# Substitutions in a minibinder against a NIPSNAP domain-containing protein

The target is a bacterial NIPSNAP domain-containing protein.

Target sequence: MSLIHRRIFYAKVGAANELVQLMHDDNSAMARFGSAINSRILTDHMTGRSDRVVMEWEADDIWSMDAAMNQVMANPEGADFFGEWMEKLNALIHYSEGELWDVR

Starting binder sequence: SDSLWYNVRPSREEDGPRVTIRRNKRFEDMTEEDLYAIYFLLSFFLRMHGFKPPETFEEAKKWLKKHLKQ

The predicted pose of the binder on its target:
């Protein structure tokens, strides 16, 4: 059984593509700092919203997710990157949701 | 199971992003792992909005008990 940590972001007008790139930057940074969490970046295909970007992390449990994040944040360069990343994220969105899902 | 929604808002003077956390368990049925998962999620959104999350899981559990109790 595994856990999905789903973050749903709604971009400000004209910011959706930049928001998608910012999610890719997150994945690249996680990998750069040695973390290999299973992640997906999703947008609506044709029939959905043009301003919604979803980032999902999937792991066996919350402890695996926490360990991955702690590894990155324990590195001063990682902590600095994600501090800036959080500021950029907040500037691009007008709404967000968080969800936790069990994979059965 | 019931889903609960709540918003984390930065201040009354700012029209910032709202955070909604959906859950499918009642608080009294939550394990310590469940509570940590919520703490992890909440901490992300609090930091994103420029707020300091609870520094320890024990602080987080007190906060969650107050805000997730129905």
């Amino acid at each position: 059984m595994s856990l999905i940590h789903r973050r749903i972001f709604y971009a400000k007008v004209g910011a959706a593509n930049e928001l998608v790139q910012l999610m890719h930057d997150d994945n690249s940074a996680m990998a750069r700092f040695g973390s290999a969490i299973n992640s997906r970046i999703l947008t609506d295909h044709m029939t959905g919203r043009s301003d919604r970007v979803v980032m999902e992390w999937e792991a066996d449990d919350i402890w695996s997710m926490d360990a991955a994040m702690n590894q990155v944040m324990a590195n001063p360069e990682g902590a600095d990157f994600f501090g800036e990343w959080m500021e950029k994220l907040n500037a691009l969105i007008h709404y967000s949701e968080g969800e936790l899902w069990d994979v059965r | 199971s019931d889903s609960l929604w709540y918003n984390v808002r930065p201040s009354r003077e700012e029209d910032g992003p709202r955070v909604t956390i959906r859950r499918n368990k009642r608080f009294e049925d939550m394990t310590e792992e469940d509570l940590y998962a919520i703490y992890f999620l909440l901490s992300f959104f609090l930091r994103m909005h420029g707020f300091k999350p609870p520094e320890t899981f024990e602080e987080a559990k007190k906060w969650l008990k107050k805000h997730l109790k129905q």

All structures, gains, losses and neutral effects described here are computed, not measured.

## Ile21 to His

Is it true that changing binder Ile21 to His would leave predicted binding unaffected?

No, it would drop. Ile21, on the binder's second strand, only grazes target Gly98, and the mutant cannot be placed reliably on the target, so the contacts do not explain the loss. The starting design remains the template, the best design so far, from which each mutant is made and against which it is judged.

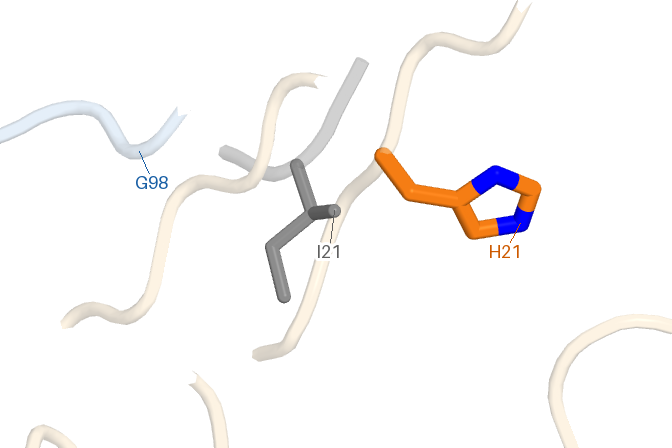
Ile21 to His near target Gly98, overlaid on the template's pose, with the old side chain gray, the new one orange and the target blue. Only one of the repeated predictions is pictured each time, with dashes for its possible hydrogen bonds; a bond that most other predictions lack is treated as absent in the text.

## Phe45 to Tyr

Is predicted binding preserved, improved or reduced when binder Phe45 changes to Tyr?

Reduced. From the binder's first helix, Phe45 rests against target Arg7, Ser96, Glu97 and Gly98, whereas Tyr just brushes Ser96. Its neighbors on the helix also lose contacts, which suggests that the site has no room for the added hydroxyl.

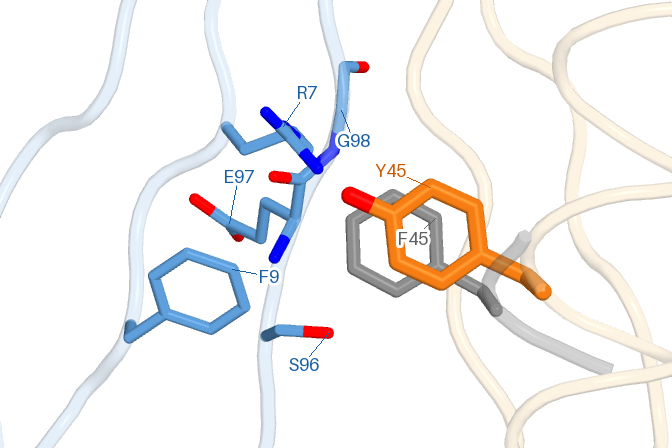
Phe45 to Tyr, with target Arg7, Phe9 and Ser96 through Gly98.

## Tyr36 to Phe, Phe40 to Val, Leu41 to Met

A quick check on Tyr36 to Phe, Phe40 to Val and Leu41 to Met in the binder's first helix: predicted gain, loss or wash?

A loss. Without its hydroxyl, residue 36 gives up a hydrogen bond to target Asp66. The small Val40 no longer reaches target His5, Met65 or Met69, and Met41 trades target Gly98 and Glu99 for Ile62 and Met65. Any of these could contribute.

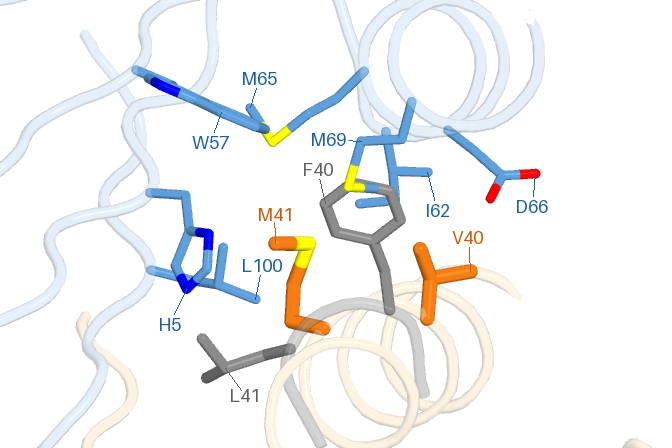
Phe40 to Val and Leu41 to Met, with target His5, Ile62, Met65, Asp66, Met69 and Leu100.

## Ile21 to Gln

Relative to the template, would changing binder Ile21 to Gln be expected to raise or lower binding?

Lower it, and by a lot. As with His, no dependable bound arrangement emerges. Since Ile21 hardly meets the target, its branched, nonpolar side chain may instead support the binder's own fold.

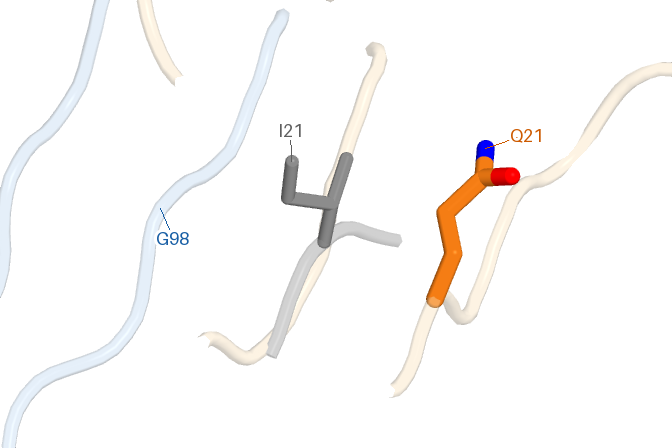
Ile21 to Gln near target Gly98, overlaid on the template's pose.

## Thr20 to Tyr, Phe40 to Met, Leu41 to Gly

Would changing binder Thr20 to Tyr, Phe40 to Met and Leu41 to Gly leave modelled binding unaffected?

No, it would fall. Residue 20, on the second strand, loses its backbone hydrogen bond to target Gly98. Met40 keeps only target Ile62 and Asp66 from the patch the ring covered, and Gly41 has no side chain to lay against target Gly98 through Leu100. Glycine may also loosen the helix.

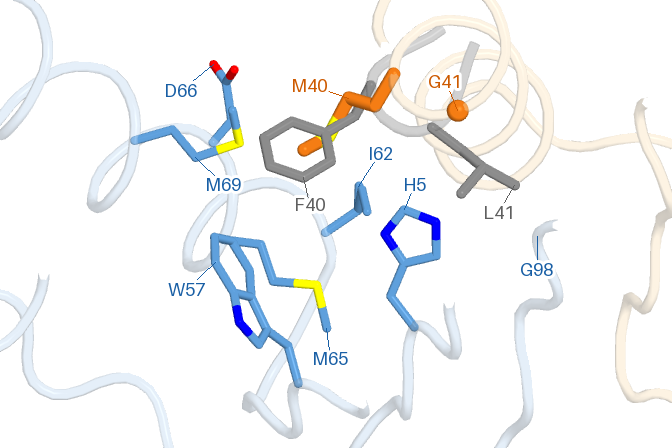
Phe40 to Met and Leu41 to Gly, with target His5, Ile62, Met65, Asp66, Met69 and Gly98.

## Pro17 to His, Phe40 to Ser, Phe44 to Leu

Is computed binding preserved, improved or reduced after changing binder Pro17 to His, Phe40 to Ser and Phe44 to Leu?

Greatly reduced. In the template, Pro17 on the second strand touches target Tyr95, Phe40 covers target Ile62, Met65 and Met69, and Phe44 meets target Phe9, Trp85, Met86 and Leu89. Removing both rings plausibly strips away hydrophobic packing, though the mutant's placement is too uncertain to show it.

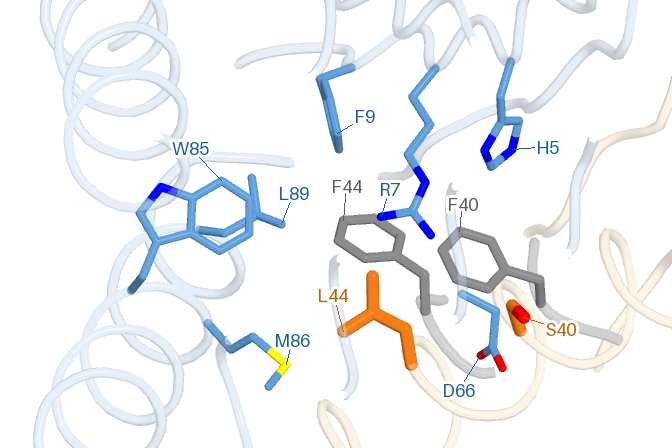
Phe44 to Leu and Phe40 to Ser, with target His5, Arg7, Phe9, Asp66 and Trp85.

## Arg18 to Glu, Arg22 to Lys, Glu33 to Pro

Take binder Arg18 to Glu, Arg22 to Lys and Glu33 to Pro: is the prediction a gain, a loss or a wash?

A loss. On the template's second strand, Arg18 pairs its backbone with target Ser96, and Arg22 skims target Glu99 and Leu100. Helical Glu33 lies against target Ile62 and Trp63, near the like-charged Asp61. Proline would remove that repulsion but might disturb the helix; with no trustworthy model of this complex, the cause stays open.

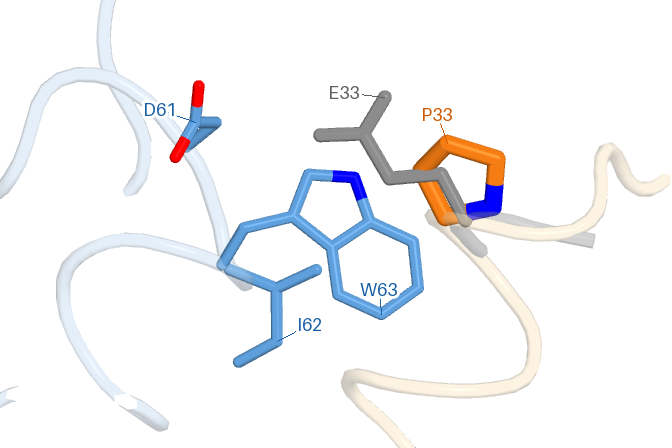
Glu33 to Pro, overlaid on the template's pose, with target Asp61, Ile62 and Trp63.

## Leu41 to Tyr, Phe44 to Trp, Met48 to Val

Should changing binder Leu41 to Tyr, Phe44 to Trp and Met48 to Val be expected to raise or lower binding?

Lower it, most likely. Trp44 keeps the partners Phe had, while Tyr41 exchanges target Gly98 and Glu99 for Ile62. Farther along the helix, the shorter Val48 loses target Phe9 and Ile93. Larger rings apparently do not compensate, and may themselves fit poorly.

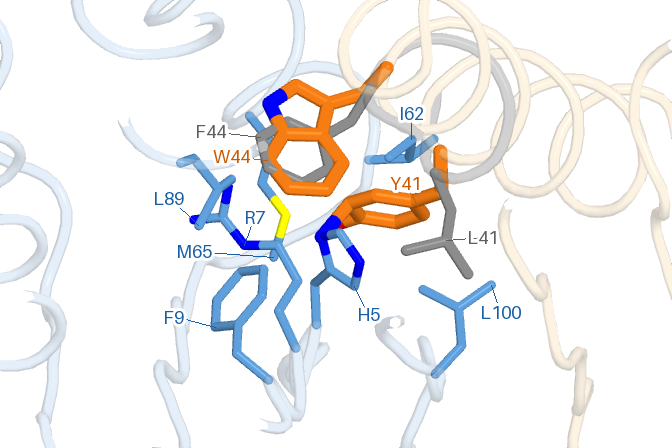
Phe44 to Trp and Leu41 to Tyr, with target His5, Arg7, Phe9, Ile62, Leu89 and Leu100.

## Thr20 to Arg, Arg22 to Lys, Met48 to Arg

Is it true that changing binder Thr20 to Arg, Arg22 to Lys and Met48 to Arg would leave predicted binding as it is?

No, it would drop. In the template, Thr20 pairs with target Gly98, Arg22 is peripheral, and Met48 nestles among target Phe9, Met86, Leu89 and Ile93. A charge is probably unwelcome in that greasy pocket, but the mutant's own contacts cannot be assigned reliably.

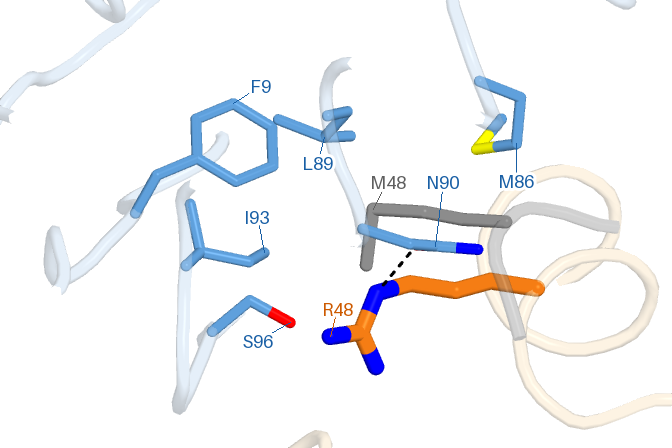
Met48 to Arg, with target Phe9, Met86, Leu89, Asn90 and Ile93.

## Tyr6 to Val

Is modelled binding preserved, improved or reduced when binder Tyr6 changes to Val?

Greatly improved. Tyr6, on the first strand, has no lasting contact with the target, whereas Val6 sits against target Leu100 and pairs backbones with it. The binder shifts, bringing its Ser3 to target Asp102 and Arg104 and its Leu4 into a backbone hydrogen bond with Asp102. Valine favors strand geometry and may help this strand line up along the target's. This mutant becomes the template.

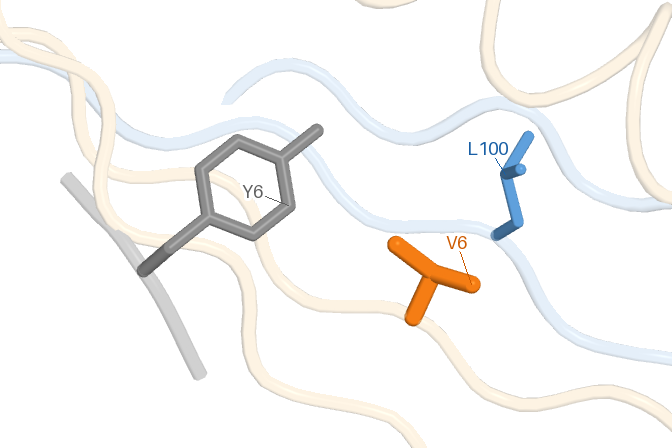
Tyr6 to Val beside target Leu100, with the old binder overlaid on the new pose.

## Phe44 to Asp

A quick check on binder Phe44 to Asp: computed gain, loss or wash?

A loss. Asp44 makes a hydrogen bond to target His5 and a salt bridge with target Arg7, but abandons the ring's packing against Phe9, Trp85 and Met86. The binder's first strand also loses hydrogen bonds to target Asn90, Tyr95 and Glu97. Here the new polar contacts seem not to repay the cost.

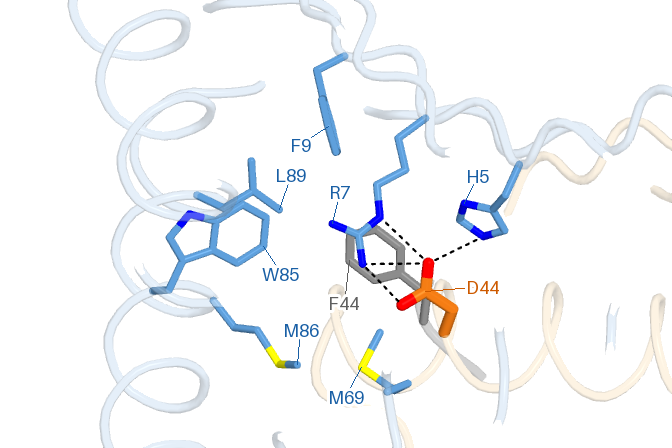
Phe44 to Asp, with target His5, Arg7, Phe9, Trp85 and Met86.

## Asn7 to Arg, Phe44 to Asp, Met48 to Leu

Relative to the template, would changing binder Asn7 to Arg, Phe44 to Asp and Met48 to Leu be expected to raise or lower binding?

Raise it, most likely. On the first strand, binder Arg7 replaces hydrogen bonds to target Glu97 and Glu99 with a salt bridge to Glu99. Asp44 again pairs with the target's Arg7, and Leu48 keeps target Phe9 while trading Leu89 and Ile93 for Met86. Because Asp44 alone is unfavorable, one or both companions presumably offset it or change its setting. All three substitutions enter the template.

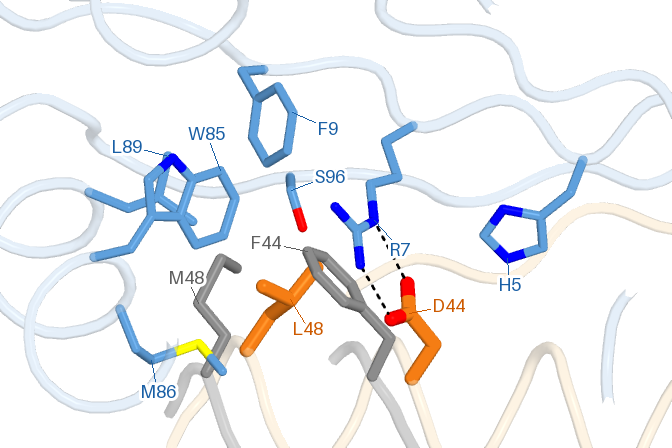
Met48 to Leu and Phe44 to Asp, with target His5, Arg7, Phe9, Met86 and Leu89.

## Arg7 to Asn, Val8 to Ile, Pro10 to Val

Would changing Arg7 to Asn, Val8 to Ile and Pro10 to Val on the binder's first strand leave predicted binding unaffected?

No, it would rise. Asn7 holds target Glu99 by a hydrogen bond in place of the salt bridge, and Ile8 keeps the backbone pairing with target Gly98. Val10, which unlike proline has a backbone NH, exchanges packing against target Tyr95 for a backbone hydrogen bond with Ser96. Better pairing here may outweigh the contacts lost by binder Ser3 and Leu4, though no substitution is tested alone. The template takes all three.

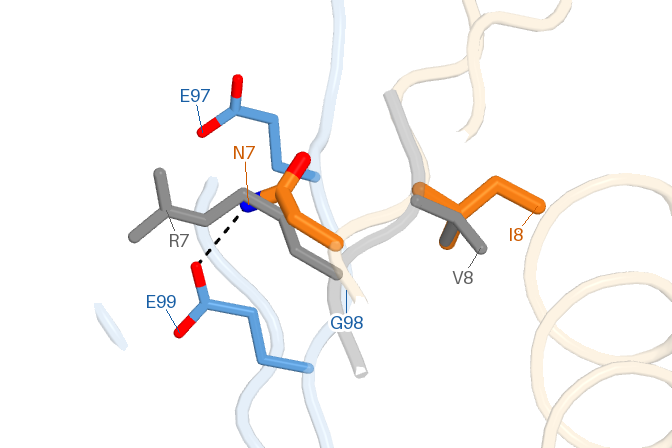
Arg7 to Asn and Val8 to Ile, with target Glu97, Gly98 and Glu99.

## Val6 to Ala, Tyr36 to Phe, Leu41 to Ala

Is computed binding preserved, improved or reduced after changing binder Val6 to Ala, Tyr36 to Phe and Leu41 to Ala?

Sharply reduced. Ala41 still reaches target Leu100 but not Gly98 or Glu99, and binder Arg9 and Arg12 let go of target Tyr95 and Asn90. Yet Ala6 pairs with target Leu100, which Val6 only grazes in this template, and Phe36 adds target Asp66. The contacts therefore only partly explain so large a drop.

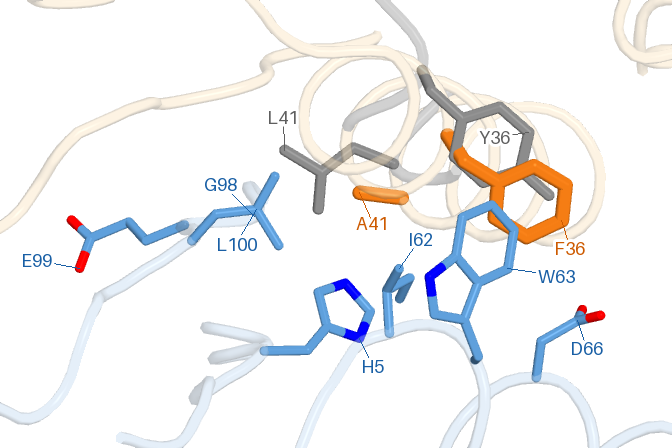
Tyr36 to Phe and Leu41 to Ala, with target Ile62, Trp63, Asp66 and Gly98 through Leu100.

## Asn7 to Arg, Ile8 to Val, Leu48 to Ile

Consider binder Asn7 to Arg, Ile8 to Val and Leu48 to Ile: predicted gain, loss or wash?

A loss. Binder Arg7 forms salt bridges with target Glu97 and Glu99, but Val8 retains only its backbone bond to target Gly98. Ile48, branching closer to the backbone than Leu, loses target Phe9, Trp85 and Leu89. The lost packing may matter more than the added charge pairing.

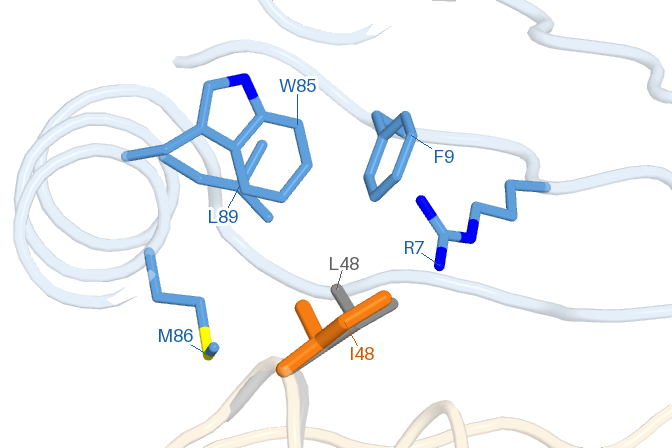
Leu48 to Ile, with target Arg7, Phe9, Trp85, Met86 and Leu89.

## Val6 to Asn, Asn7 to Lys, Phe45 to Thr

Would changing binder Val6 to Asn, Asn7 to Lys and Phe45 to Thr be expected to raise or lower binding?

Lower it substantially. Lys7 gains salt bridges with target Glu97 and Glu99, while Asn6 loses a light touch on target Leu100. Thr45 merely skims target Ser96 and Gly98, where the ring fitted closely. Together with the Tyr45 mutant, this hints that the site prefers Phe, although the strand substitutions may share the blame.

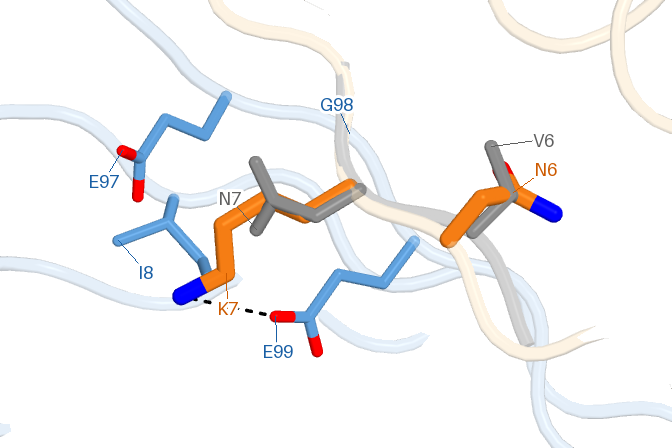
Asn7 to Lys and Val6 to Asn, with target Ile8, Glu97, Gly98 and Glu99.

## Leu41 to Ser

Is it true that changing binder Leu41 to Ser would leave modelled binding unaffected?

No, it would drop steeply. Ser41 gains a hydrogen bond to target His5 and still touches Leu100, but leaves Gly98 and Glu99. Binder Ile8, Arg12 and Phe40 also lose packing, even as contacts return near the binder's N terminus. Leucine's nonpolar bulk appears to seat the helix against the target's strand.

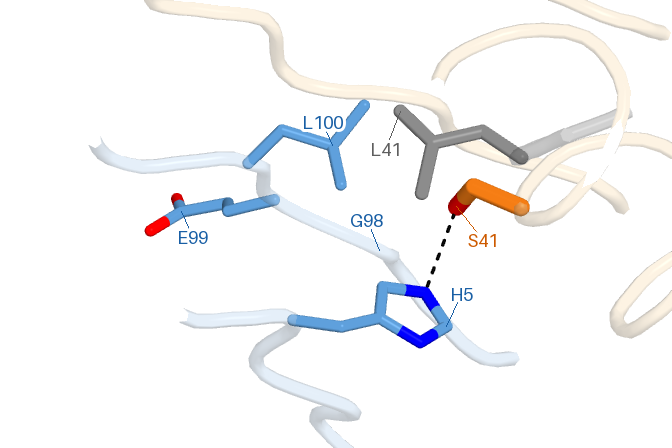
Leu41 to Ser, with target His5, Gly98, Glu99 and Leu100.

## Asn7 to Asp, Val10 to Ala, Arg12 to Met

Is predicted binding preserved, improved or reduced following Asn7 to Asp, Val10 to Ala and Arg12 to Met on the binder's first strand?

Greatly reduced. Asp7 puts a negative charge beside target Glu99, where Asn made a hydrogen bond. Ala10 loses the backbone pairing with target Ser96, and Met12 drops the contact with target Asn90. Repulsion and a less secure strand may both contribute.

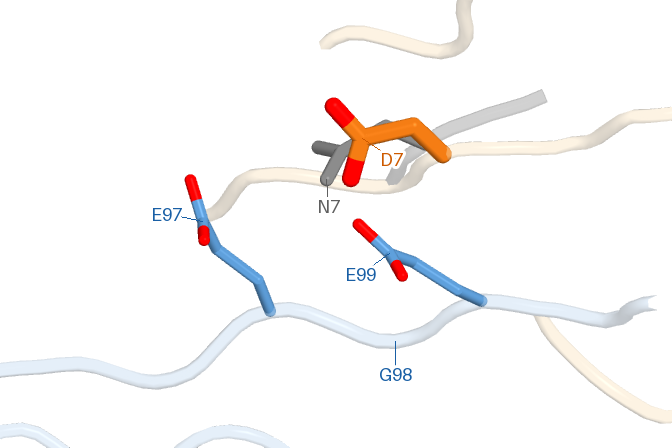
Asn7 to Asp, with target Glu97, Gly98 and Glu99.

## Asp44 to Asn

A quick check on binder Asp44 to Asn: computed gain, loss or wash?

A wash. The neutral amide gives up the salt bridge with target Arg7 and the hydrogen bond to target His5, and leans on target Met69 instead. Those polar contacts seem to be replaceable. The template keeps Asp44.

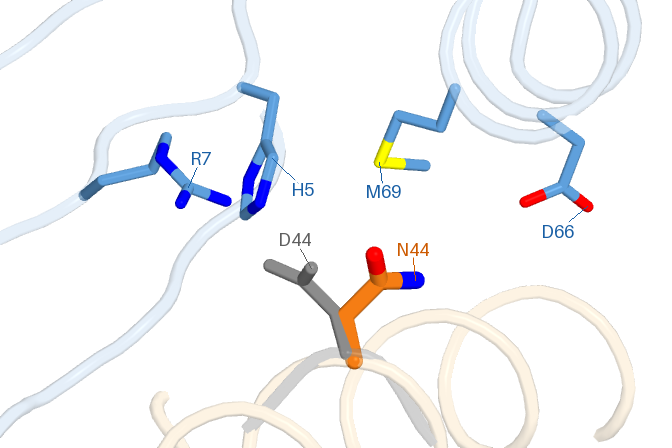
Asp44 to Asn, with target His5, Arg7, Asp66 and Met69.

## What this target wants from a binder

The best design overall is the mutant made by Arg7 to Asn, Val8 to Ile and Pro10 to Val, and it is predicted to bind far better than the start. It also carries Tyr6 to Val, Phe44 to Asp and Met48 to Leu, while position 7 is back at its original Asn.

Final binder sequence: SDSLWVNIRVSREEDGPRVTIRRNKRFEDMTEEDLYAIYFLLSDFLRLHGFKPPETFEEAKKWLKKHLKQ

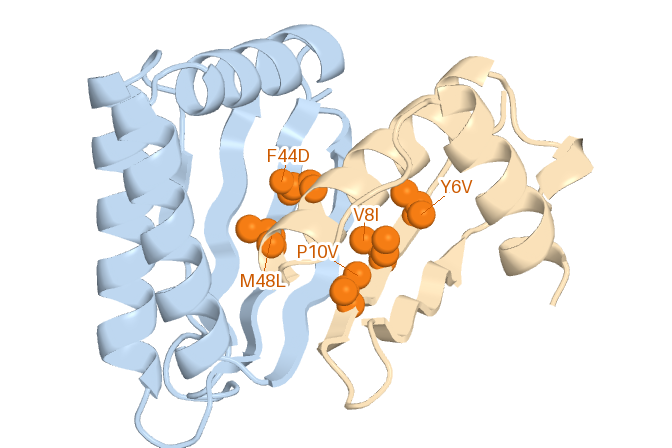
The final complex, with the target pale blue, the binder pale orange and side chains that differ from the start as orange spheres.

The predictions favor a binder strand that pairs its backbone with target Ser96 and Gly98, with branched, nonpolar residues at binder positions 6, 8 and 10. Of these, only Val6 shows its benefit in isolation. Binder position 7 faces target Glu97 and Glu99 and suits a hydrogen-bond donor such as Asn; a positive charge there guarantees no gain, and a negative one is probably best avoided.

On the binder's helix, they favor Phe40 against target Ile62, Met65 and Met69, Leu41 and Phe45 over the target strand around Gly98, and Leu48 reaching target Phe9, Trp85 and Leu89. The evidence is clearest for Leu41 and Phe45, each of which is also substituted alone. Position 44 depends on its surroundings: Phe beats Asp in an earlier template, while Asp and Asn serve about equally in the final one.

The predictions argue against shrinking these hydrophobic anchors, adding a hydroxyl to binder Phe45, or making binder Ile21 polar, slight as its contact with the target is. In these models, an extra hydrogen bond or salt bridge seldom makes up for lost packing.